# A nanobody on the helical face of FliT

The surface this nanobody covered was built mostly from helices of the flagellar protein FliT from Pseudoxanthomonas. Along one stretch, aspartates sat beside an arginine. Along another, arginines and glutamines alternated with leucine and isoleucine, and between the two lay a largely hydrophobic patch.

The FliT sequence: MTDAPARLQELRAGMDAIRAHLEHDNLDALPAMVDHHDARTREFCALPDAARFQAEIRALRDLQLDTIERMRERKARLLGLIRQQRQSSRAASSYAHAGLG

The starting nanobody: EVQLQASGGGFVQPGGSLRLSCAASGSIFDFFSIGWFRQAPGKEREFVSAIPASSGGTSYYADSVKGRFTISRDNSKNTVYLQMNSLRAEDTATYYCAPVTTFTLRPFERYWGQGTQVTVSS

A model of the two together, with the target as the first chain:
Amino acid sequence: MTDAPARLQELRAGMDAIRAHLEHDNLDALPAMVDHHDARTREFCALPDAARFQAEIRALRDLQLDTIERMRERKARLLGLIRQQRQSSRAASSYAHAGLG
Amino acid sequence: EVQLQASGGGFVQPGGSLRLSCAASGSIFDFFSIGWFRQAPGKEREFVSAIPASSGGTSYYADSVKGRFTISRDNSKNTVYLQMNSLRAEDTATYYCAPVTTFTLRPFERYWGQGTQVTVSS
Repeated sequence: MTDAPARLQELRAGMDAIRAHLEHDNLDALPAMVDHHDARTREFCALPDAARFQAEIRALRDLQLDTIERMRERKARLLGLIRQQRQSSRAASSYAHAGLG
Repeated sequence: EVQLQASGGGFVQPGGSLRLSCAASGSIFDFFSIGWFRQAPGKEREFVSAIPASSGGTSYYADSVKGRFTISRDNSKNTVYLQMNSLRAEDTATYYCAPVTTFTLRPFERYWGQGTQVTVSS
């Protein structure tokens, strides 16, 4: 009963951490973090009373989808910077060649 | 509780087309990303395609089906579709749909419904 709100708070905190890592280009941990987050989401959705938290689950889903879009935007923005630099400089950042893993 | 029913399989010649349907019942259909998977005899079940829960999200495809298969969803009917064009013998399999996780597209395996058979043969 009190367990479901605590799990939702954990899931939200996990999303905050993922988004902070993305914002600060700390990409090495992201694969493990998103895998863990998805596993915990699956566990929550399997609870008998998960349907009572539809608004919270929907909010979590929206945050997850927004985060995916930010991952795509960041990759596109990075490509734009590389195109600008290749005309005046050959310094390549690790972002241009690393890709999300 | 989400319940998923895959249908629309059949027998088709190479180069032909089929549309599969995944009809969901239950109160939270629009919360899940939905994925299609397939299993050929003697092979492991493999990912085919997934569509996110929101209408604005980007769909995902296995490399082997990109450009030939299109996934779509109609939330008013609680249904996800897989349009399969330019079918090949290698697409022969039982096709399954399931809810999937948002980031990693892993299936919630307890929700595998009955599959629908697709057979591509001349």

Residues are numbered sequentially along each chain, without an antibody numbering scheme. All structures and effects here came from computational prediction, and none was confirmed by experiment.

In the starting model, the nanobody's CDR3 lay across FliT D35, D38 and R42 and reached Q64 and I68. CDR1 met the target from Q54 to R61, while CDR2 approached R72. Each variant was compared with the parent, meaning the best design up to that point. Mutations always refer to the nanobody.

## CDR3 and the middle of the site

F103→P changed the CDR3 residue with the widest reach. The phenylalanine nestled among FliT M15, V34, H37, D38, Q64, T67, I68 and M71, and its backbone hydrogen-bonded to D38. The variant ranked far lower, and the model could not place it on the target with confidence. Proline lacks both the broad ring and a backbone NH, so it probably could neither fill the patch nor preserve the local geometry.

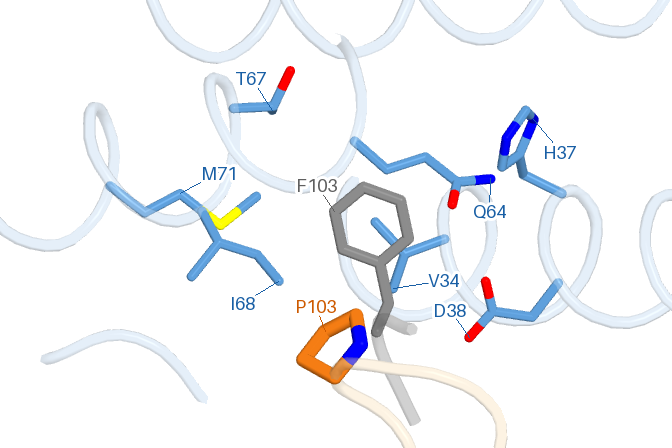
F103→P laid onto the parent's pose near FliT V34, H37, D38, I68 and M71, with the old side chain gray, the new one orange and target residues blue. Each close-up shows one of several predicted models, with close polar atoms joined by dashes; only those that persist from model to model count as bonds in the text.

Further along the loop, P107→L replaced a proline whose backbone hydrogen-bonded to FliT R42. This mutation was predicted to impair binding. The backbone bond survived, but the nanobody moved, and its T102 and T104 picked up contacts with FliT R83 and R86, outside the original site. Leucine's bulk may have made the original placement less comfortable.

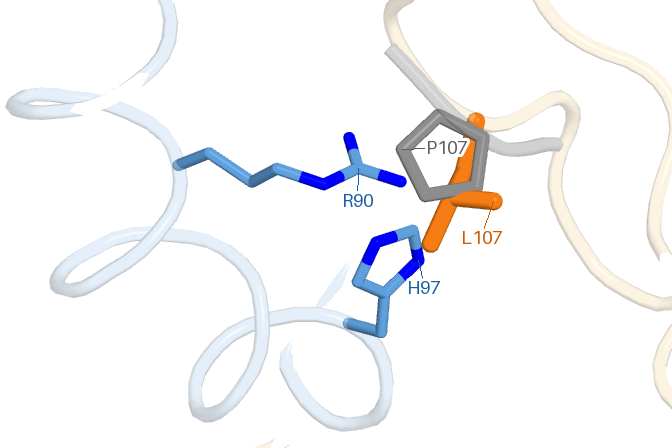
P107→L with the parent laid onto the new pose, shown with FliT R90 and H97.

P107→A put a smaller residue at the same R42 contact, and the ranking was essentially unchanged. Alanine only grazed R42, the nanobody again shifted, and its T102 gained a backbone hydrogen bond to FliT R83. The proline ring therefore seemed dispensable, provided the replacement was small. The parent kept P107.

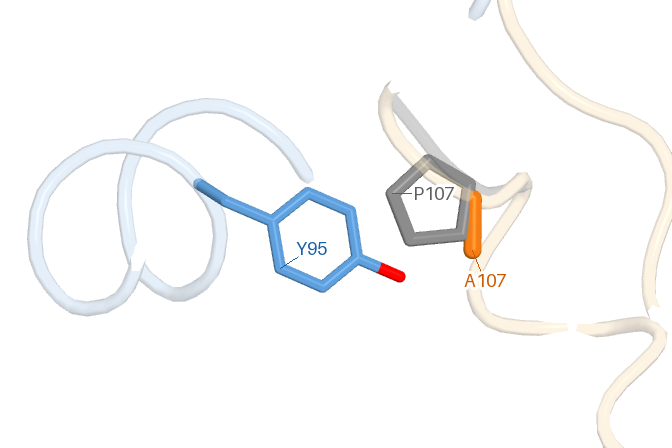
P107→A with the parent laid onto the new pose, shown with FliT Y95.

## Across the loops, from R72 to R58

In CDR2, T58→S removed a methyl group from a threonine that rested against FliT R72. Predicted binding stayed about level. Serine formed a hydrogen bond to R72 in a shifted pose, which may have made up for the lost packing. The mutation was not carried forward.

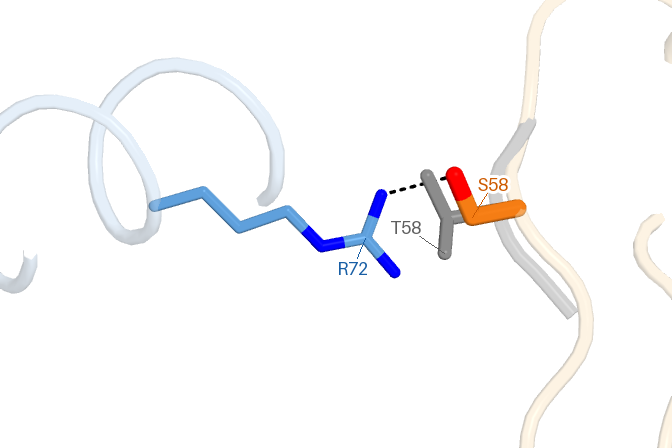
T58→S beside FliT R72.

F103→W enlarged the CDR3 ring that sat among FliT M15, V34, H37, I68 and their neighbors. The design fell far below the parent, with no reliable bound arrangement. Tryptophan is aromatic too, but its fused rings were probably too large for the space that phenylalanine occupied.

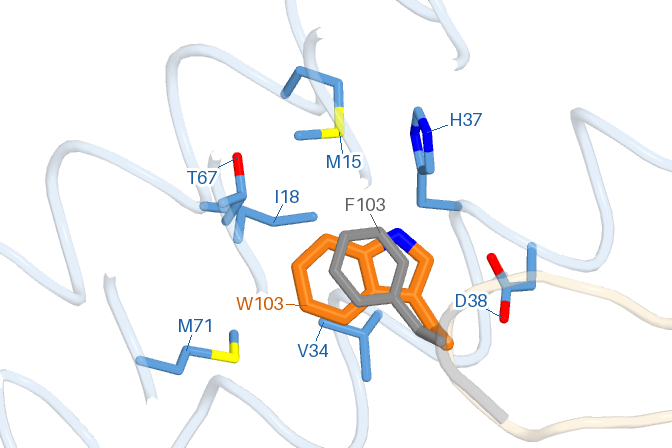
F103→W laid onto the parent's pose among FliT M15, I18, V34, H37, D38, T67 and M71.

In CDR1, D30→W replaced an aspartate that made a salt bridge to FliT R58 and a backbone hydrogen bond to R61. The variant ranked on a par with the parent. Tryptophan kept the backbone bond and lay against Q54, I57 and R58. As the nanobody resettled, its F31 left R58 for T41 and C45, and its T102 bonded to R83. New hydrophobic contact apparently offset the lost charge pair, and D30 stayed.

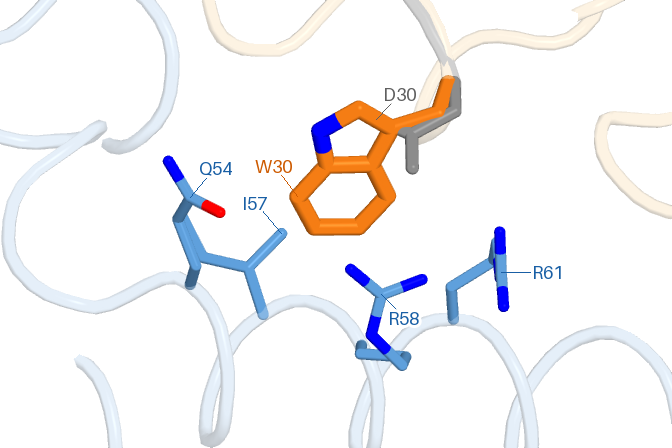
D30→W with the parent laid onto the new pose, near FliT Q54, I57, R58 and R61.

T101→Q lengthened a CDR3 residue that hydrogen-bonded to FliT D38 and fitted against both D38 and R42. Binding was predicted to be much weaker, and no trustworthy complex emerged. Glutamine can also donate hydrogen bonds, but its polar group sits further from the backbone, probably too far for such close quarters.

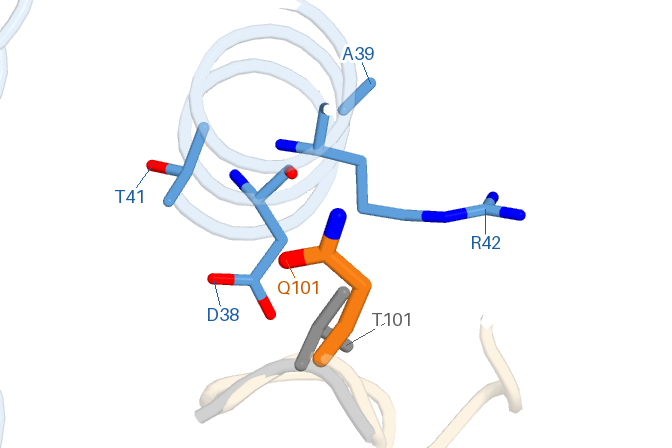
T101→Q laid onto the parent's pose beside FliT D38, A39, T41 and R42.

F103→Y added just a hydroxyl to the ring held between FliT V34, H37, I68 and the surrounding residues. It ranked far lower, and the model found no convincing way to dock it. A buried hydroxyl needs room and a hydrogen-bond partner, and this patch may have offered neither. Together with proline and tryptophan, the result suggested a pocket closely matched to phenylalanine.

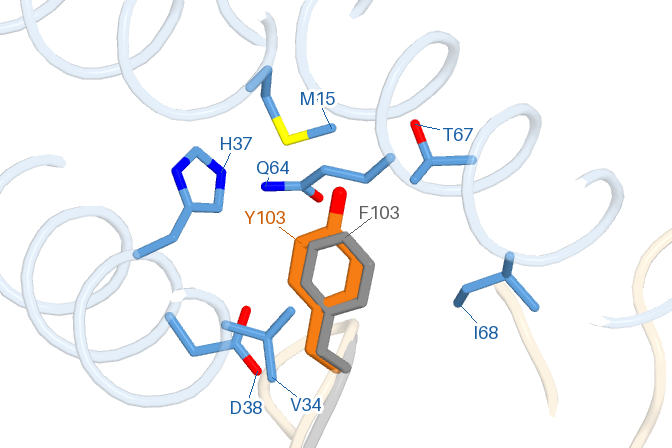
F103→Y laid onto the parent's pose among FliT M15, V34, H37, D38, Q64, T67 and I68.

Near the end of CDR3, R110→S shortened an arginine that only brushed FliT A46. The prediction hardly moved. Serine had no lasting contact with the target, while nanobody F32 gained one with C45 and T102 bonded to R83. The arginine seemed to contribute little in this parent, though it was retained.

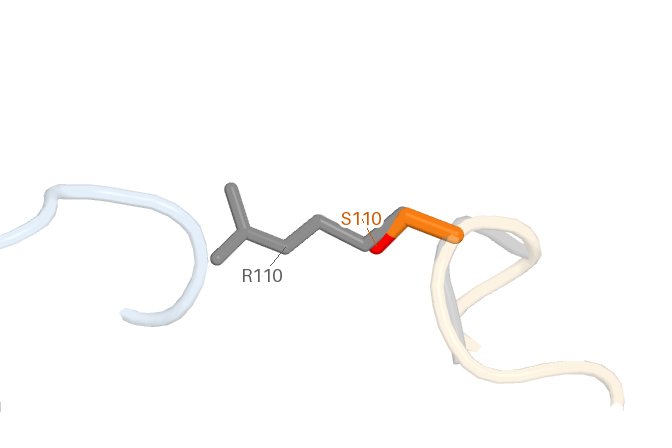
R110→S with the parent laid onto the new pose and no FliT residue close enough to be drawn.

## CDR2 near I68, and CDR3 near D38

P52→R swapped a CDR2 proline that was only in faint contact with FliT L65. The variant was predicted to bind more tightly and became the new parent. Arginine lay against I68, and the nanobody adjusted its position: F32 met FliT R61, F108 met T41, and R110 hydrogen-bonded to the backbone of L47. Although arginine is charged, the hydrocarbon part of its side chain can cover a hydrophobic residue. That extra reach, along with the contacts gained elsewhere, plausibly explained the improvement.

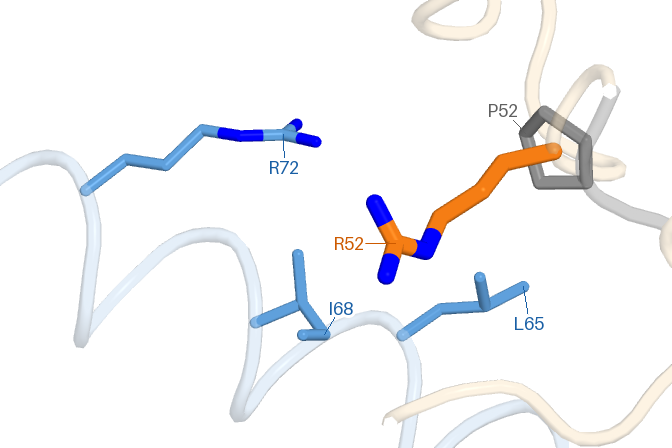
P52→R beside FliT L65, I68 and R72.

On this new parent, T101→N altered the threonine that bonded to FliT D38 and leaned on R42. The ranking dropped sharply. Asparagine kept its hydrogen bond and packing with D38 but no longer reached R42. In the shifted complex, nanobody T102 lost its hold on Q64 and F32 left R61, although F31 gained contacts with I57 and R61. Since both amides fared badly here, threonine's compact, branched shape probably mattered as well as its hydrogen bond.

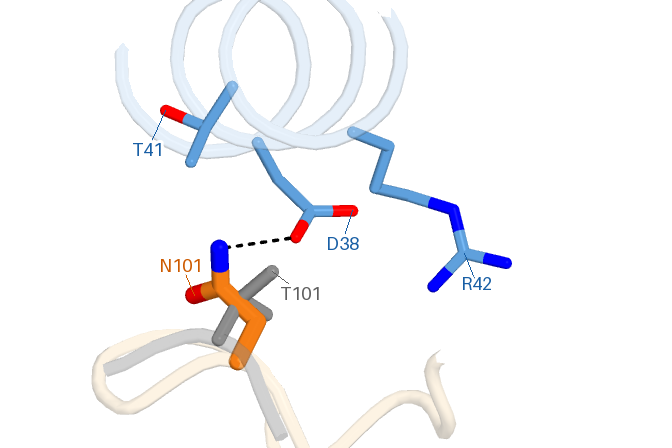
T101→N beside FliT D38, T41 and R42.

T58→S was then tried in the R52 background, where the threonine only skimmed FliT R72. Once more there was no appreciable difference in rank. Serine was just as loosely engaged, and nanobody F108 lost its contact with T41. This edge of the site appeared indifferent to the methyl group, and T58 remained.

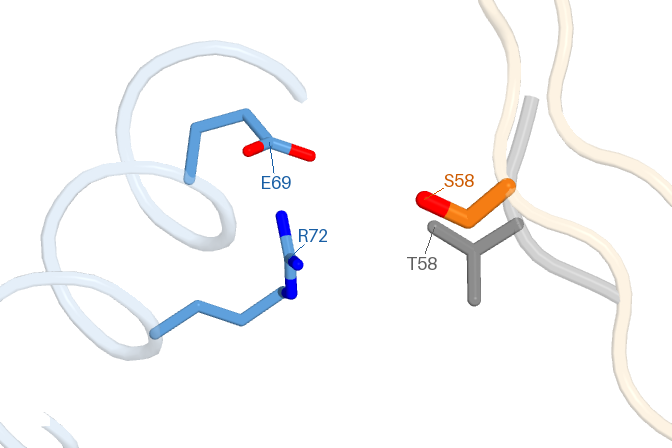
T58→S near FliT E69 and R72.

## CDR1 and CDR2 along R61 and L65

S33→N changed a CDR1 serine at the fringe of FliT R61. It ranked higher and was carried forward, so the parent now held both R52 and N33. Asparagine made only a glancing contact with L65, while nanobody F29 gained one with C45. These small changes did not clearly explain the gain, though asparagine may have influenced how CDR1 sat.

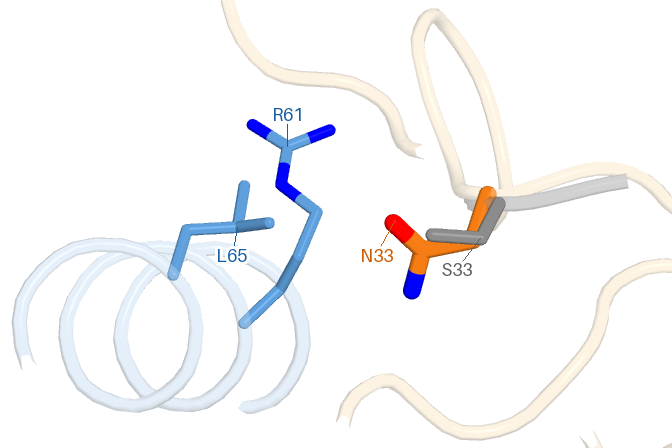
S33→N near FliT R61 and L65.

R52→P restored the original proline while keeping N33. In this parent, the arginine covered FliT L65 and I68, despite lying near the like-charged R72. The reversion was predicted to impair binding severely. Proline scarcely reached L65 and the nanobody moved, with S27 losing its backbone bond to Q54 and I28 leaving A51 and Q54. T104 gained some packing against D38. The result supported the idea that R52 helped seat the whole nanobody, with a benefit that outweighed any repulsion from R72.

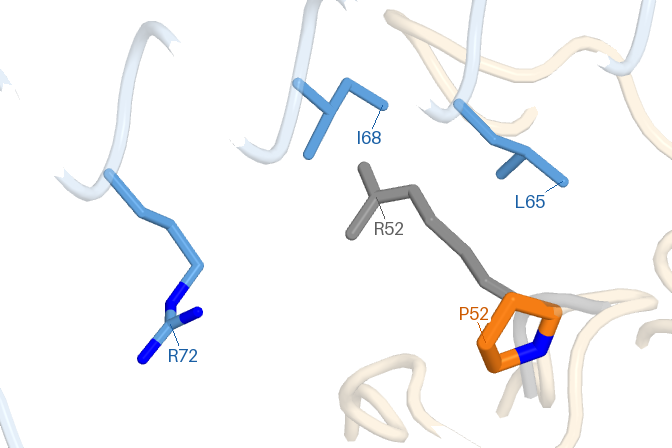
R52→P beside FliT L65, I68 and R72.

F32→Y added a hydroxyl to the CDR1 ring that rested on FliT R61. The variant ranked lower than the parent. Tyrosine kept that contact and both touched and hydrogen-bonded to R58. However, the complex rearranged, breaking the backbone bonds from nanobody S27 to Q54 and from D30 to R61, as well as the contact between I28 and A51. The new hydrogen bond seemed to cost more in loop placement than it returned.

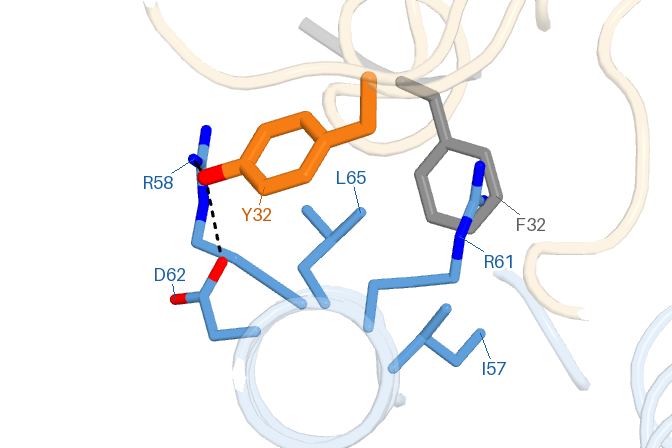
F32→Y among FliT I57, R58, R61, D62 and L65.

N33→F put a large hydrophobic ring in place of the asparagine that lightly touched FliT L65. Predicted binding was far weaker. Phenylalanine did settle against L65, but nanobody T102 lost its own contact there, and the backbone bonds from S27 to Q54 and from F31 to R61 disappeared. The position apparently had room for a modest step up from serine, whereas an aromatic ring crowded its neighbors.

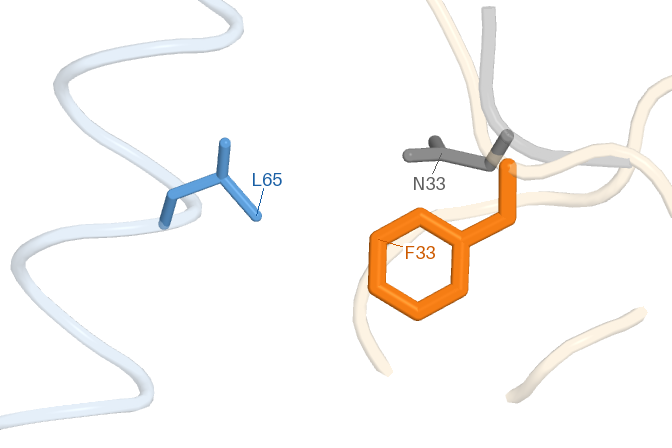
N33→F with the parent laid onto the new pose, beside FliT L65.

## The whole interface

The best design carried S33→N + P52→R. It ranked far higher than the starting nanobody, and its modelled interface was moderately confident.

Its sequence: EVQLQASGGGFVQPGGSLRLSCAASGSIFDFFNIGWFRQAPGKEREFVSAIRASSGGTSYYADSVKGRFTISRDNSKNTVYLQMNSLRAEDTATYYCAPVTTFTLRPFERYWGQGTQVTVSS

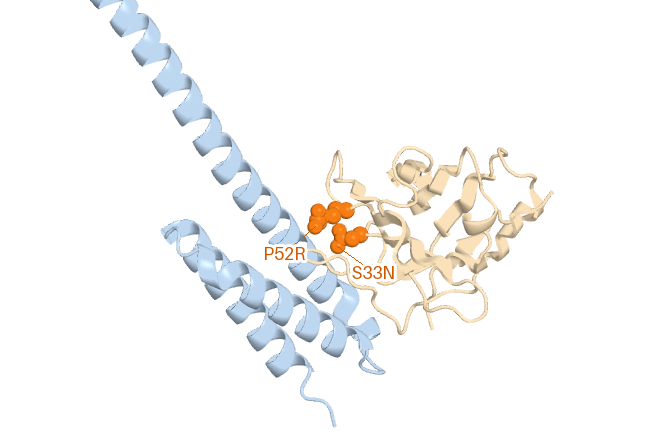
The final complex, with FliT pale blue, the nanobody pale orange and the side chains that differ from the start as orange spheres.

The predictions favored a closely fitted CDR3 core. Nanobody position 103 needed phenylalanine in the pocket around FliT M15, V34, H37 and I68, and position 101 did best with threonine against D38 and R42. Around them, in contacts that were not tested by mutation, T102 bonded to Q64, T104 bonded to D38, and R106 and E109 formed salt bridges with D35 and R42, respectively.

Beside that core, the models preferred the long side chain of arginine at nanobody position 52, covering FliT L65 and I68. They also favored a modest polar residue, asparagine, at 33 and phenylalanine at 32, with the CDR1 backbone bonded to Q54, R58 and R61. Positions 30, 58 and 110 tolerated the substitutions tried, and 107 accepted alanine.

The predictions argued against proline, tryptophan or tyrosine at 103, amides at 101, leucine at 107 and a return to proline at 52. They also disfavored tyrosine at 32 and phenylalanine at 33, each of which gained a local contact while CDR1 lost backbone hydrogen bonds to the target.